# Shaping a minibinder against a DNA binding HTH domain-containing protein

The surface covered by this binder is mostly helical: a stretch of leucine, isoleucine, valine and methionine side chains, interspersed with charged residues and tyrosines. It belongs to a DNA binding HTH domain-containing protein from unclassified Candidatus Dependentiae, and the sequence used may be a single domain of that protein.

Target sequence: MSVSLYDLLKRDVKKMVFGISKYEKGNIYPLIVEEVEKYVIEVVLEEVNYNYFRAAQVLGISRSTLYQKIKNLNIDGEKPALMITENREQEF

The starting binder had 66 residues and met the target with two helices.

Starting sequence: SKLIEQLRNLFRALVRLILVSLTKLAELVRTGKATDEAINEVIKDYEEGAKEIFKKKDEVKEKLDN

Structure prediction before any mutation:
Amino acid sequence: MSVSLYDLLKRDVKKMVFGISKYEKGNIYPLIVEEVEKYVIEVVLEEVNYNYFRAAQVLGISRSTLYQKIKNLNIDGEKPALMITENREQEF
Amino acid sequence: SKLIEQLRNLFRALVRLILVSLTKLAELVRTGKATDEAINEVIKDYEEGAKEIFKKKDEVKEKLDN
Repeated sequence: MSVSLYDLLKRDVKKMVFGISKYEKGNIYPLIVEEVEKYVIEVVLEEVNYNYFRAAQVLGISRSTLYQKIKNLNIDGEKPALMITENREQEF
Repeated sequence: SKLIEQLRNLFRALVRLILVSLTKLAELVRTGKATDEAINEVIKDYEEGAKEIFKKKDEVKEKLDN
């Protein structure tokens, strides 16, 4: 009768992976890894109020590695309220 | 292509929806608020979000196939 979260996630991951694999051969793994990494870094940044030194310690990486990941993953390095006023700035 | 990038973004959206849903569930457990009602609400929100993502995926797939 009820459908478990496990069953829903398994079904939907299969649908998406095999639904896009014919268009995206060889690129699915980076999409997964990058999105998980981006999410984890964003959560940690929010938790430590965007203190990069604390974030790097929590993540177990150097500050220089963290800066590189923030840049490469297009992570907003500041609180979301500033995003509204900075929406017109060019990304780099 | 633009349509291929849309598929990539929909895949990213599904991964993110899964992570958000698991985070909500974990928070309910951590705070002792994981009642049947609260868990079912997480599942319902996931299903609603997933349905929207797959609806858009089907639309993009139709454009790619035509």

Each design was made from the running best, initially this starting sequence, and compared with it. All structures and binding effects were computed rather than measured.

## Design 1: R16F

Predicted binding strength for the R16F variant was lower than for the running best. In binder helix 1, Arg16 had formed salt bridges with target Glu35 and Glu42. Phenylalanine rested against target Tyr39 instead, which apparently did not repay the lost charge pairing.

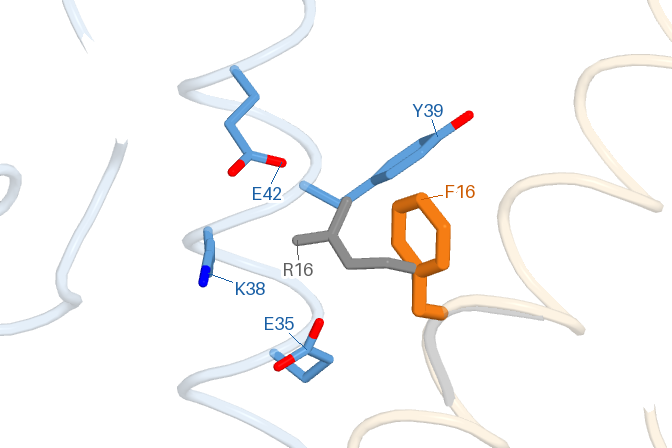
R16F beside target Glu35, Tyr39 and Glu42, with the old side chain gray, the new one orange and target residues blue. Only one of the repeated predictions is pictured each time, with dashes for its possible hydrogen bonds; the discussion ignores those that don't recur across predictions.

## Design 2: A50L

Within binder helix 2, the A50L change greatly decreased predicted affinity. Ala50 had only grazed target Asp12, whereas leucine pressed against it. Binder Leu14 and Tyr46 lost their packing with that aspartate, suggesting that the larger side chain crowded its neighbours.

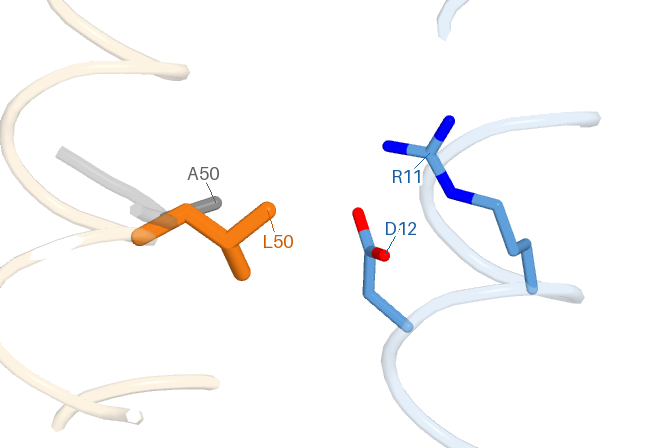
A50L near target Arg11 and Asp12.

## Design 3: L10A/R12D

Modeling suggested that, upon L10A/R12D, the binder lost much of its affinity. In its first helix, Leu10 had brushed target Met16 and Arg12 had lain against target Glu35. The variant could not be placed reliably, so repulsion between the new aspartate and Glu35 is only a possible explanation.

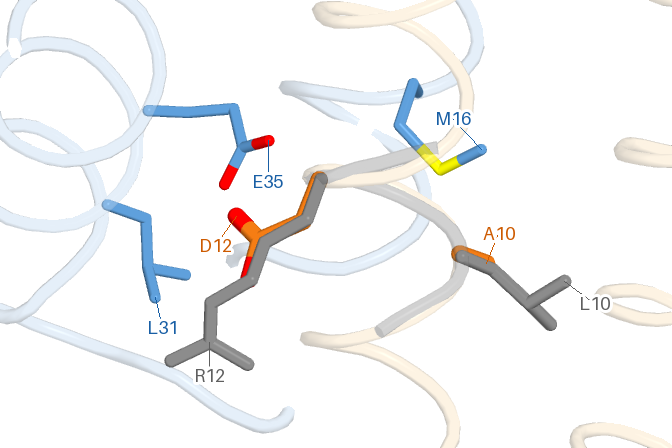
L10A/R12D laid onto the earlier design's pose, with target Met16, Leu31 and Glu35.

## Design 4: A50S/F54P

Computed binding for the A50S/F54P variant was far weaker than for the running best. Binder Ser50 gained a hydrogen bond to target Asp12, but proline gave up the contacts of Phe54 with target Asp12, Lys15 and Met16. Lacking a backbone amide hydrogen, proline may also have disturbed helix 2, although neither change was tested alone.

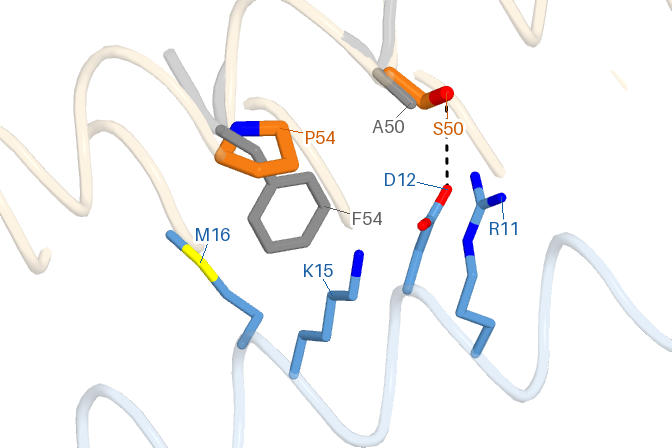
A50S/F54P with target Asp12, Lys15 and Met16.

## Design 5: Y46H/L64H

Together, the Y46H/L64H changes in helix 2 decreased the binder's expected affinity. His46 kept the tyrosine's hydrogen bond to target Asp12 and its contacts with target Leu5, Leu8 and Leu9, though not its packing against Asp12. His64 let go of target Tyr23, which leucine had covered. Either loss could have mattered.

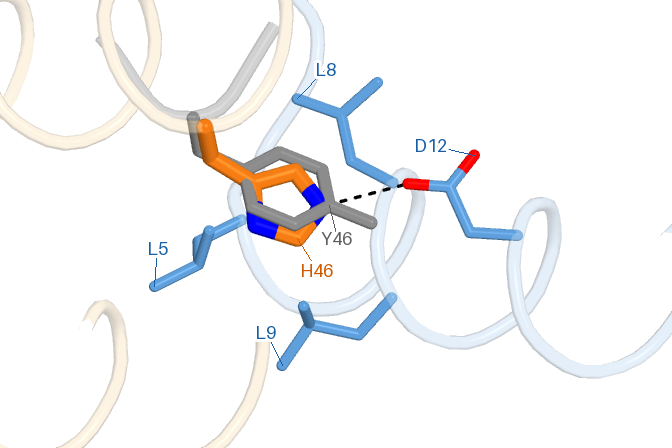
Y46H among target Leu5, Leu8, Leu9 and Asp12.

## Design 6: F11H

Modeling suggested that the binder roughly retained its affinity upon F11H. In helix 1, Phe11 had nestled among target Met16, Val17, Ile20, Ile28, Leu31 and Ile32, of which histidine reached only Met16 and Leu31. New contacts from binder Arg12 and Val15 may have compensated. The change was not kept.

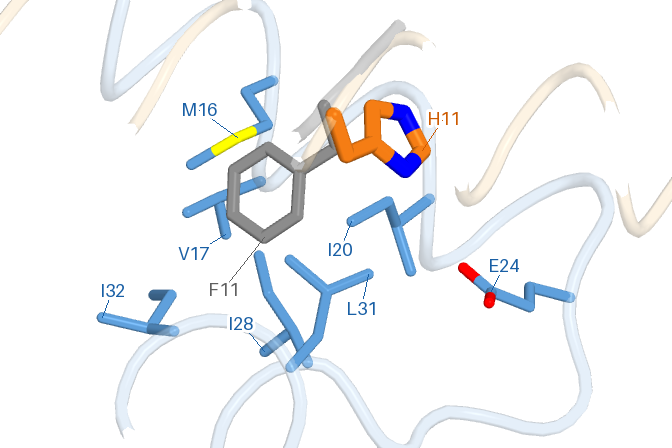
F11H amid target Met16, Ile20, Ile28, Leu31 and Ile32.

## Design 7: L14F

Predicted binding strength for the L14F variant was higher than for the running best. Leu14, in binder helix 1, had touched target Asp12 and Met16. Phenylalanine kept both and added target Val13, while binder Lys57 reached target Ile20. The broader ring probably filled this partly hydrophobic surface better, and the design became the running best.

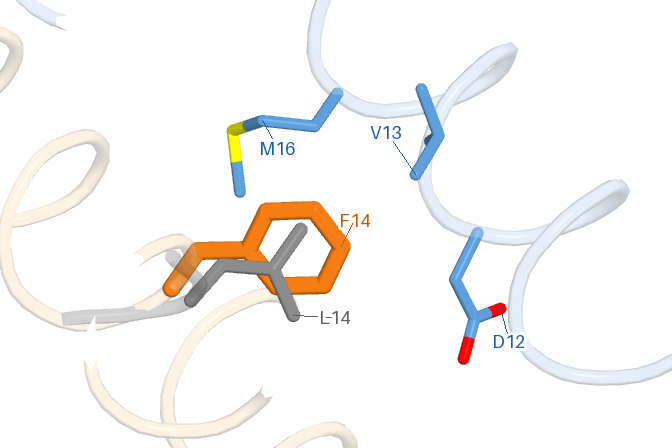
L14F beside target Asp12, Val13 and Met16.

## Design 8: F11L/E47Q

Within the binder, the F11L/E47Q changes increased predicted affinity. Leu11 gave up target Met16 and Val17 but stayed against Ile20, Ile28, Leu31 and Ile32, and binder Val15 also reached target Ile32. In helix 2, Gln47 touched target Leu8 as glutamate had. An easier aliphatic fit, removal of a charge, or both may have helped. Both changes joined L14F in the running best.

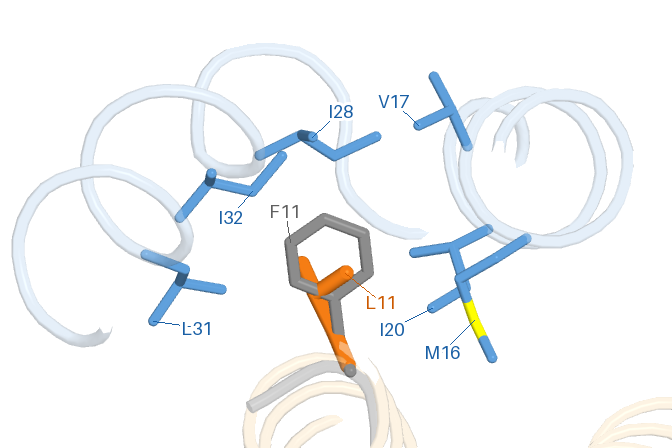
F11L among target Ile20, Ile28, Leu31 and Ile32.

## Design 9: K57A

Upon K57A, the binder was predicted to retain about the same affinity. Lys57 in helix 2 had stretched across target Met16 and Ile20, while alanine made no lasting contact. The lysine's contacts therefore seemed to contribute little overall. The running best stayed as it was.

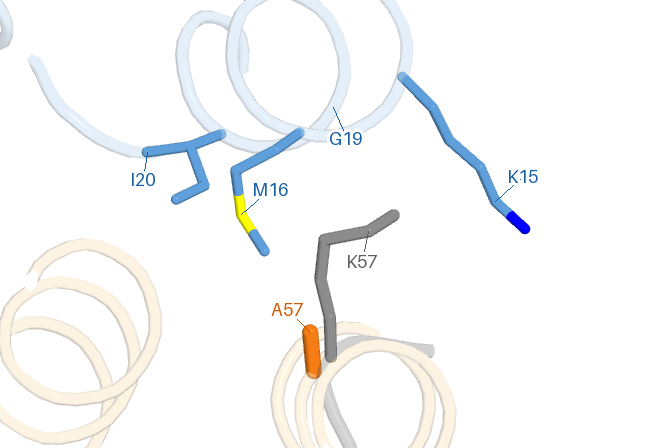
K57A near target Met16 and Ile20.

## Design 10: L7F/I53S

Modeled binding for the L7F/I53S variant was weaker than for the running best. In binder helix 1, Phe7 kept target Tyr23 and added Ile20, while position 53 only skimmed target Met16 before and after. These contacts do not readily explain the decline, though serine may have made helix 2 less stable.

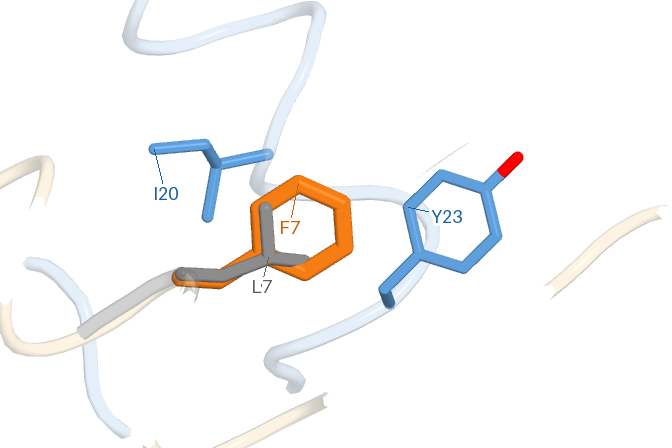
L7F beside target Ile20 and Tyr23.

## Design 11: F54W

The F54W change decreased the binder's computed affinity. From helix 2, tryptophan met target Asp12, Lys15 and Met16, just as phenylalanine had. The unchanged partners leave the result unexplained, but the larger ring may have fitted less comfortably.

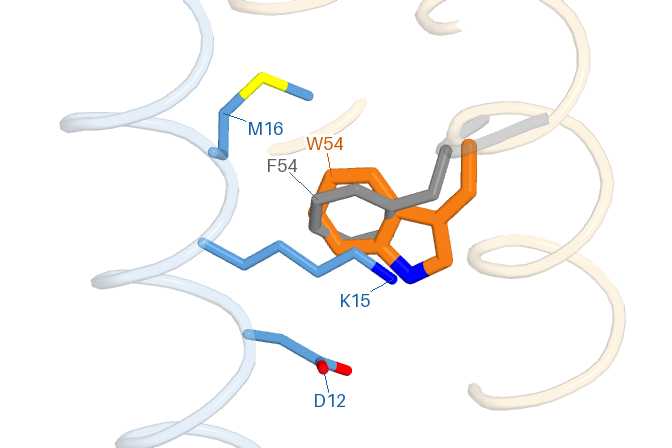
F54W against target Asp12, Lys15 and Met16.

## Design 12: L10E/L11A

Modeling suggested that, upon L10E/L11A in helix 1, the binder lost affinity. Glu10, like leucine, hardly reached target Met16. Ala11 touched target Met16 and Leu31 but lost Ile20, Ile28 and Ile32. Reduced hydrophobic burial is plausible, yet histidine had left those isoleucines without penalty in an earlier background, so the new glutamate may also have mattered.

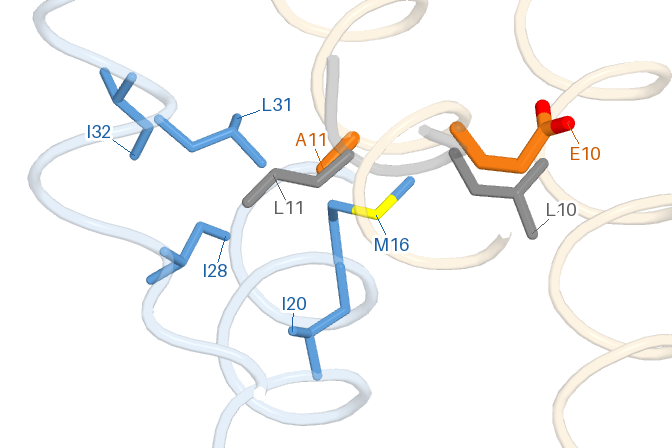
L10E/L11A with target Met16, Ile20, Ile28, Leu31 and Ile32.

## Design 13: F54E/D65K

Expected binding strength for the F54E/D65K variant was lower than for the running best. In binder helix 2, Glu54 merely brushed target Lys15, giving up the ring's hold on Asp12, Lys15 and Met16. Lys65 lost the hydrogen bond that aspartate had made to target Tyr23. The cost cannot be divided between the two changes.

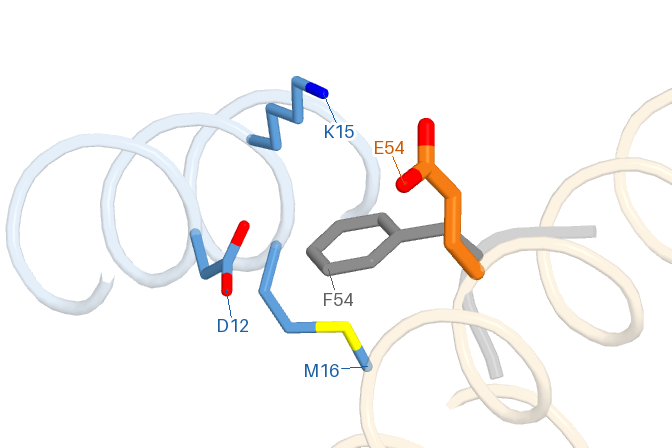
F54E near target Asp12, Lys15 and Met16.

## Design 14: L10M/L64S

Within the binder, the L10M/L64S changes sharply decreased predicted affinity. Position 10 stayed at the fringe of target Met16, but Ser64 scarcely reached target Tyr23, which leucine had covered. That tyrosine also lost its contact with binder Ile4 and its hydrogen bond to binder Asp65, suggesting that this end of the interface had loosened.

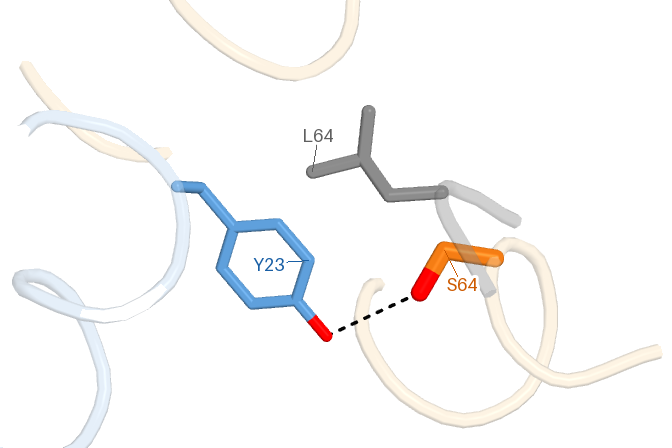
L64S beside target Tyr23.

## Design 15: F54R

Modeling indicated a loss of affinity upon F54R. In place of the ring's packing from helix 2, arginine formed a salt bridge with target Asp12, but it also lay near the positive target residues Arg11 and Lys15. Repulsion and lost nonpolar contact probably outweighed the new pairing.

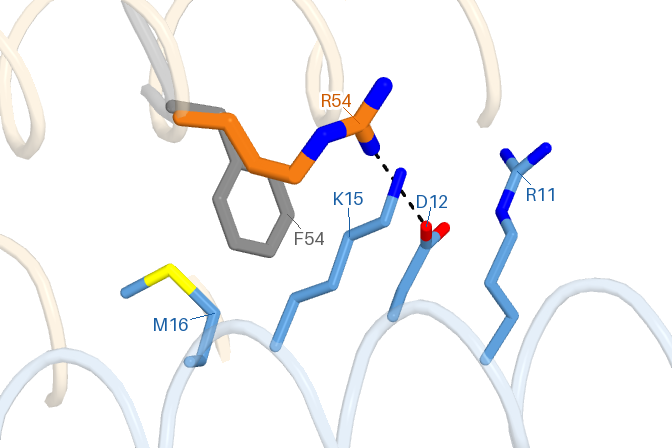
F54R among target Arg11, Asp12, Lys15 and Met16.

## Design 16: R12M/V15Y

Predicted binding for the R12M/V15Y variant was far weaker than for the running best. In binder helix 1, Met12 still lay against target Glu35, but without arginine's complementary charge. Tyr15 kept valine's contact with target Ile32 and lost that with Glu35. Excess bulk or the missing charge could have been responsible.

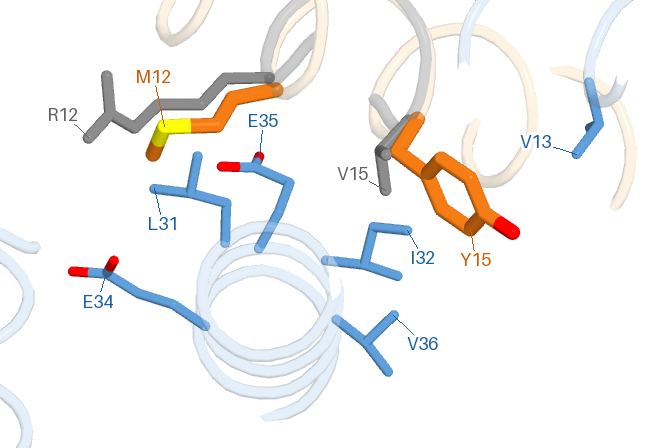
R12M/V15Y near target Ile32 and Glu35.

## Design 17: T23I/L64I

The T23I/L64I changes decreased the binder's modeled affinity. In its first helix, Ile23 replaced threonine's hydrogen bond to target Tyr39 with nonpolar contact. In its second, Ile64 still met target Tyr23. The missing hydroxyl may have mattered, as may isoleucine's branching close to the helical backbone.

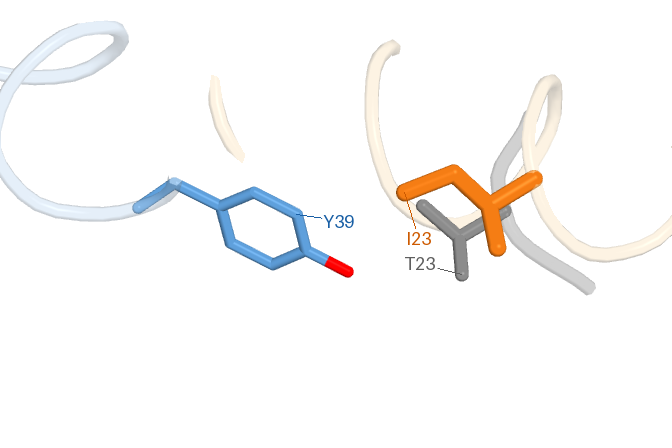
T23I beside target Tyr39.

## Design 18: F54Y

Modeling suggested that, upon F54Y, the binder lost a great deal of affinity. Tyrosine preserved the contacts from helix 2 to target Asp12, Lys15 and Met16, and added hydrogen bonds to the side chain and backbone of Asp12. The contacts do not account for the loss, although stripping water from a hydroxyl can cost more than its new bonds return.

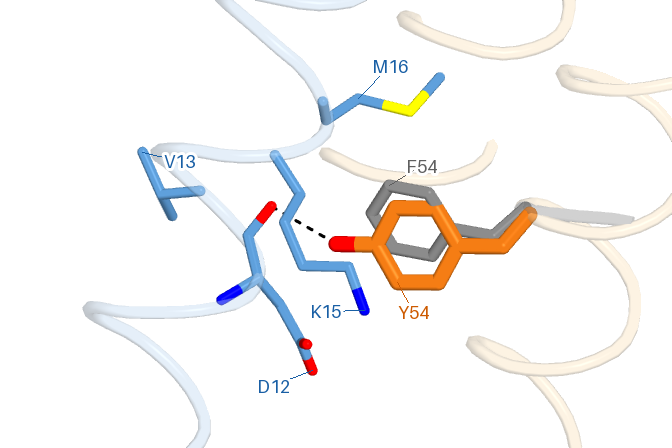
F54Y with target Asp12, Val13, Lys15 and Met16.

## Design 19: L19K/T23I

Computed binding strength for the L19K/T23I variant was far lower than for the running best. In binder helix 1, Leu19 had rested against target Val36 and Tyr39, and Thr23 had hydrogen-bonded to that tyrosine. No dependable arrangement emerged for the variant, so its contacts are unknown. A charge on this hydrophobic patch may have compounded the loss of the hydroxyl.

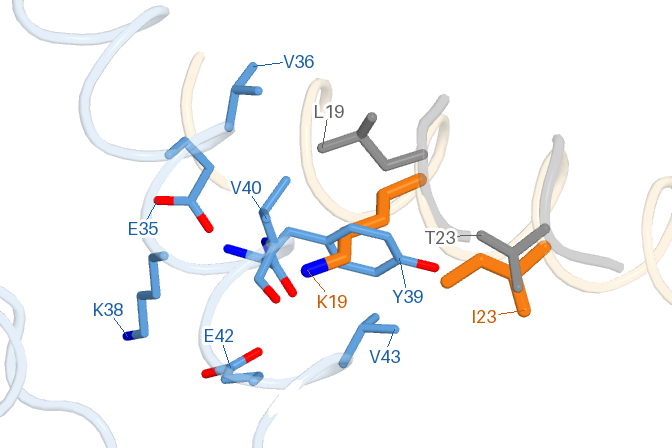
L19K/T23I laid onto the earlier design's pose, with target Val36 and Tyr39.

## The overall best: F11L/L14F/E47Q

Design 8 was the overall best, with a confidently modeled interface and far better predicted binding than the starting design.

Final sequence: SKLIEQLRNLLRAFVRLILVSLTKLAELVRTGKATDEAINEVIKDYQEGAKEIFKKKDEVKEKLDN

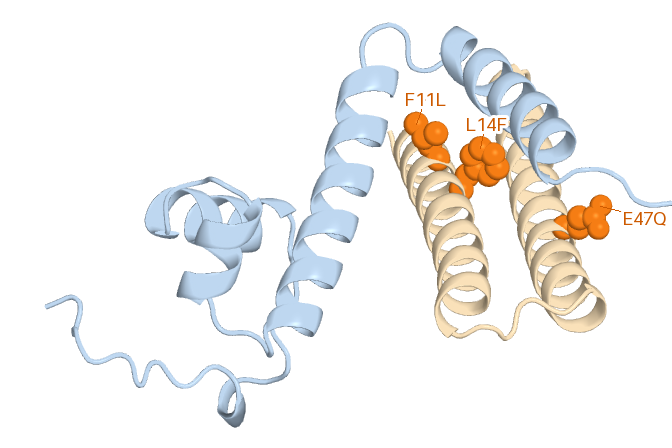
The whole final complex, with the target pale blue, the binder pale orange and side chains that differ from the start as orange spheres.

## What this target wants from a binder

The predictions favor a hydrophobic face on binder helix 1. Phe14, against target Asp12, Val13 and Met16, was the only improvement traced to a single change. Leu11 suited the cluster around target Ile28 and Ile32, although it arrived together with Gln47 and histidine was tolerated there. Paired changes suggest keeping a compact Val15 and a nonpolar Leu19.

Around that face, the predictions favor binder Arg16 opposite target Glu35 and Glu42. Less directly, they support binder Arg12 beside target Glu35, and hydrogen bonds from binder Thr23 to target Tyr39 and from binder Tyr46 to target Asp12.

On binder helix 2, they favor a small Ala50, phenylalanine at position 54 and, on evidence from paired changes, Leu64 and Asp65 against target Tyr23. Binder Lys57 appeared dispensable. The changes to avoid in the binder are bulk at position 50, loss of the positive charge at position 16, and larger, hydroxylated or charged replacements for Phe54, even when they add a hydrogen bond or a salt bridge.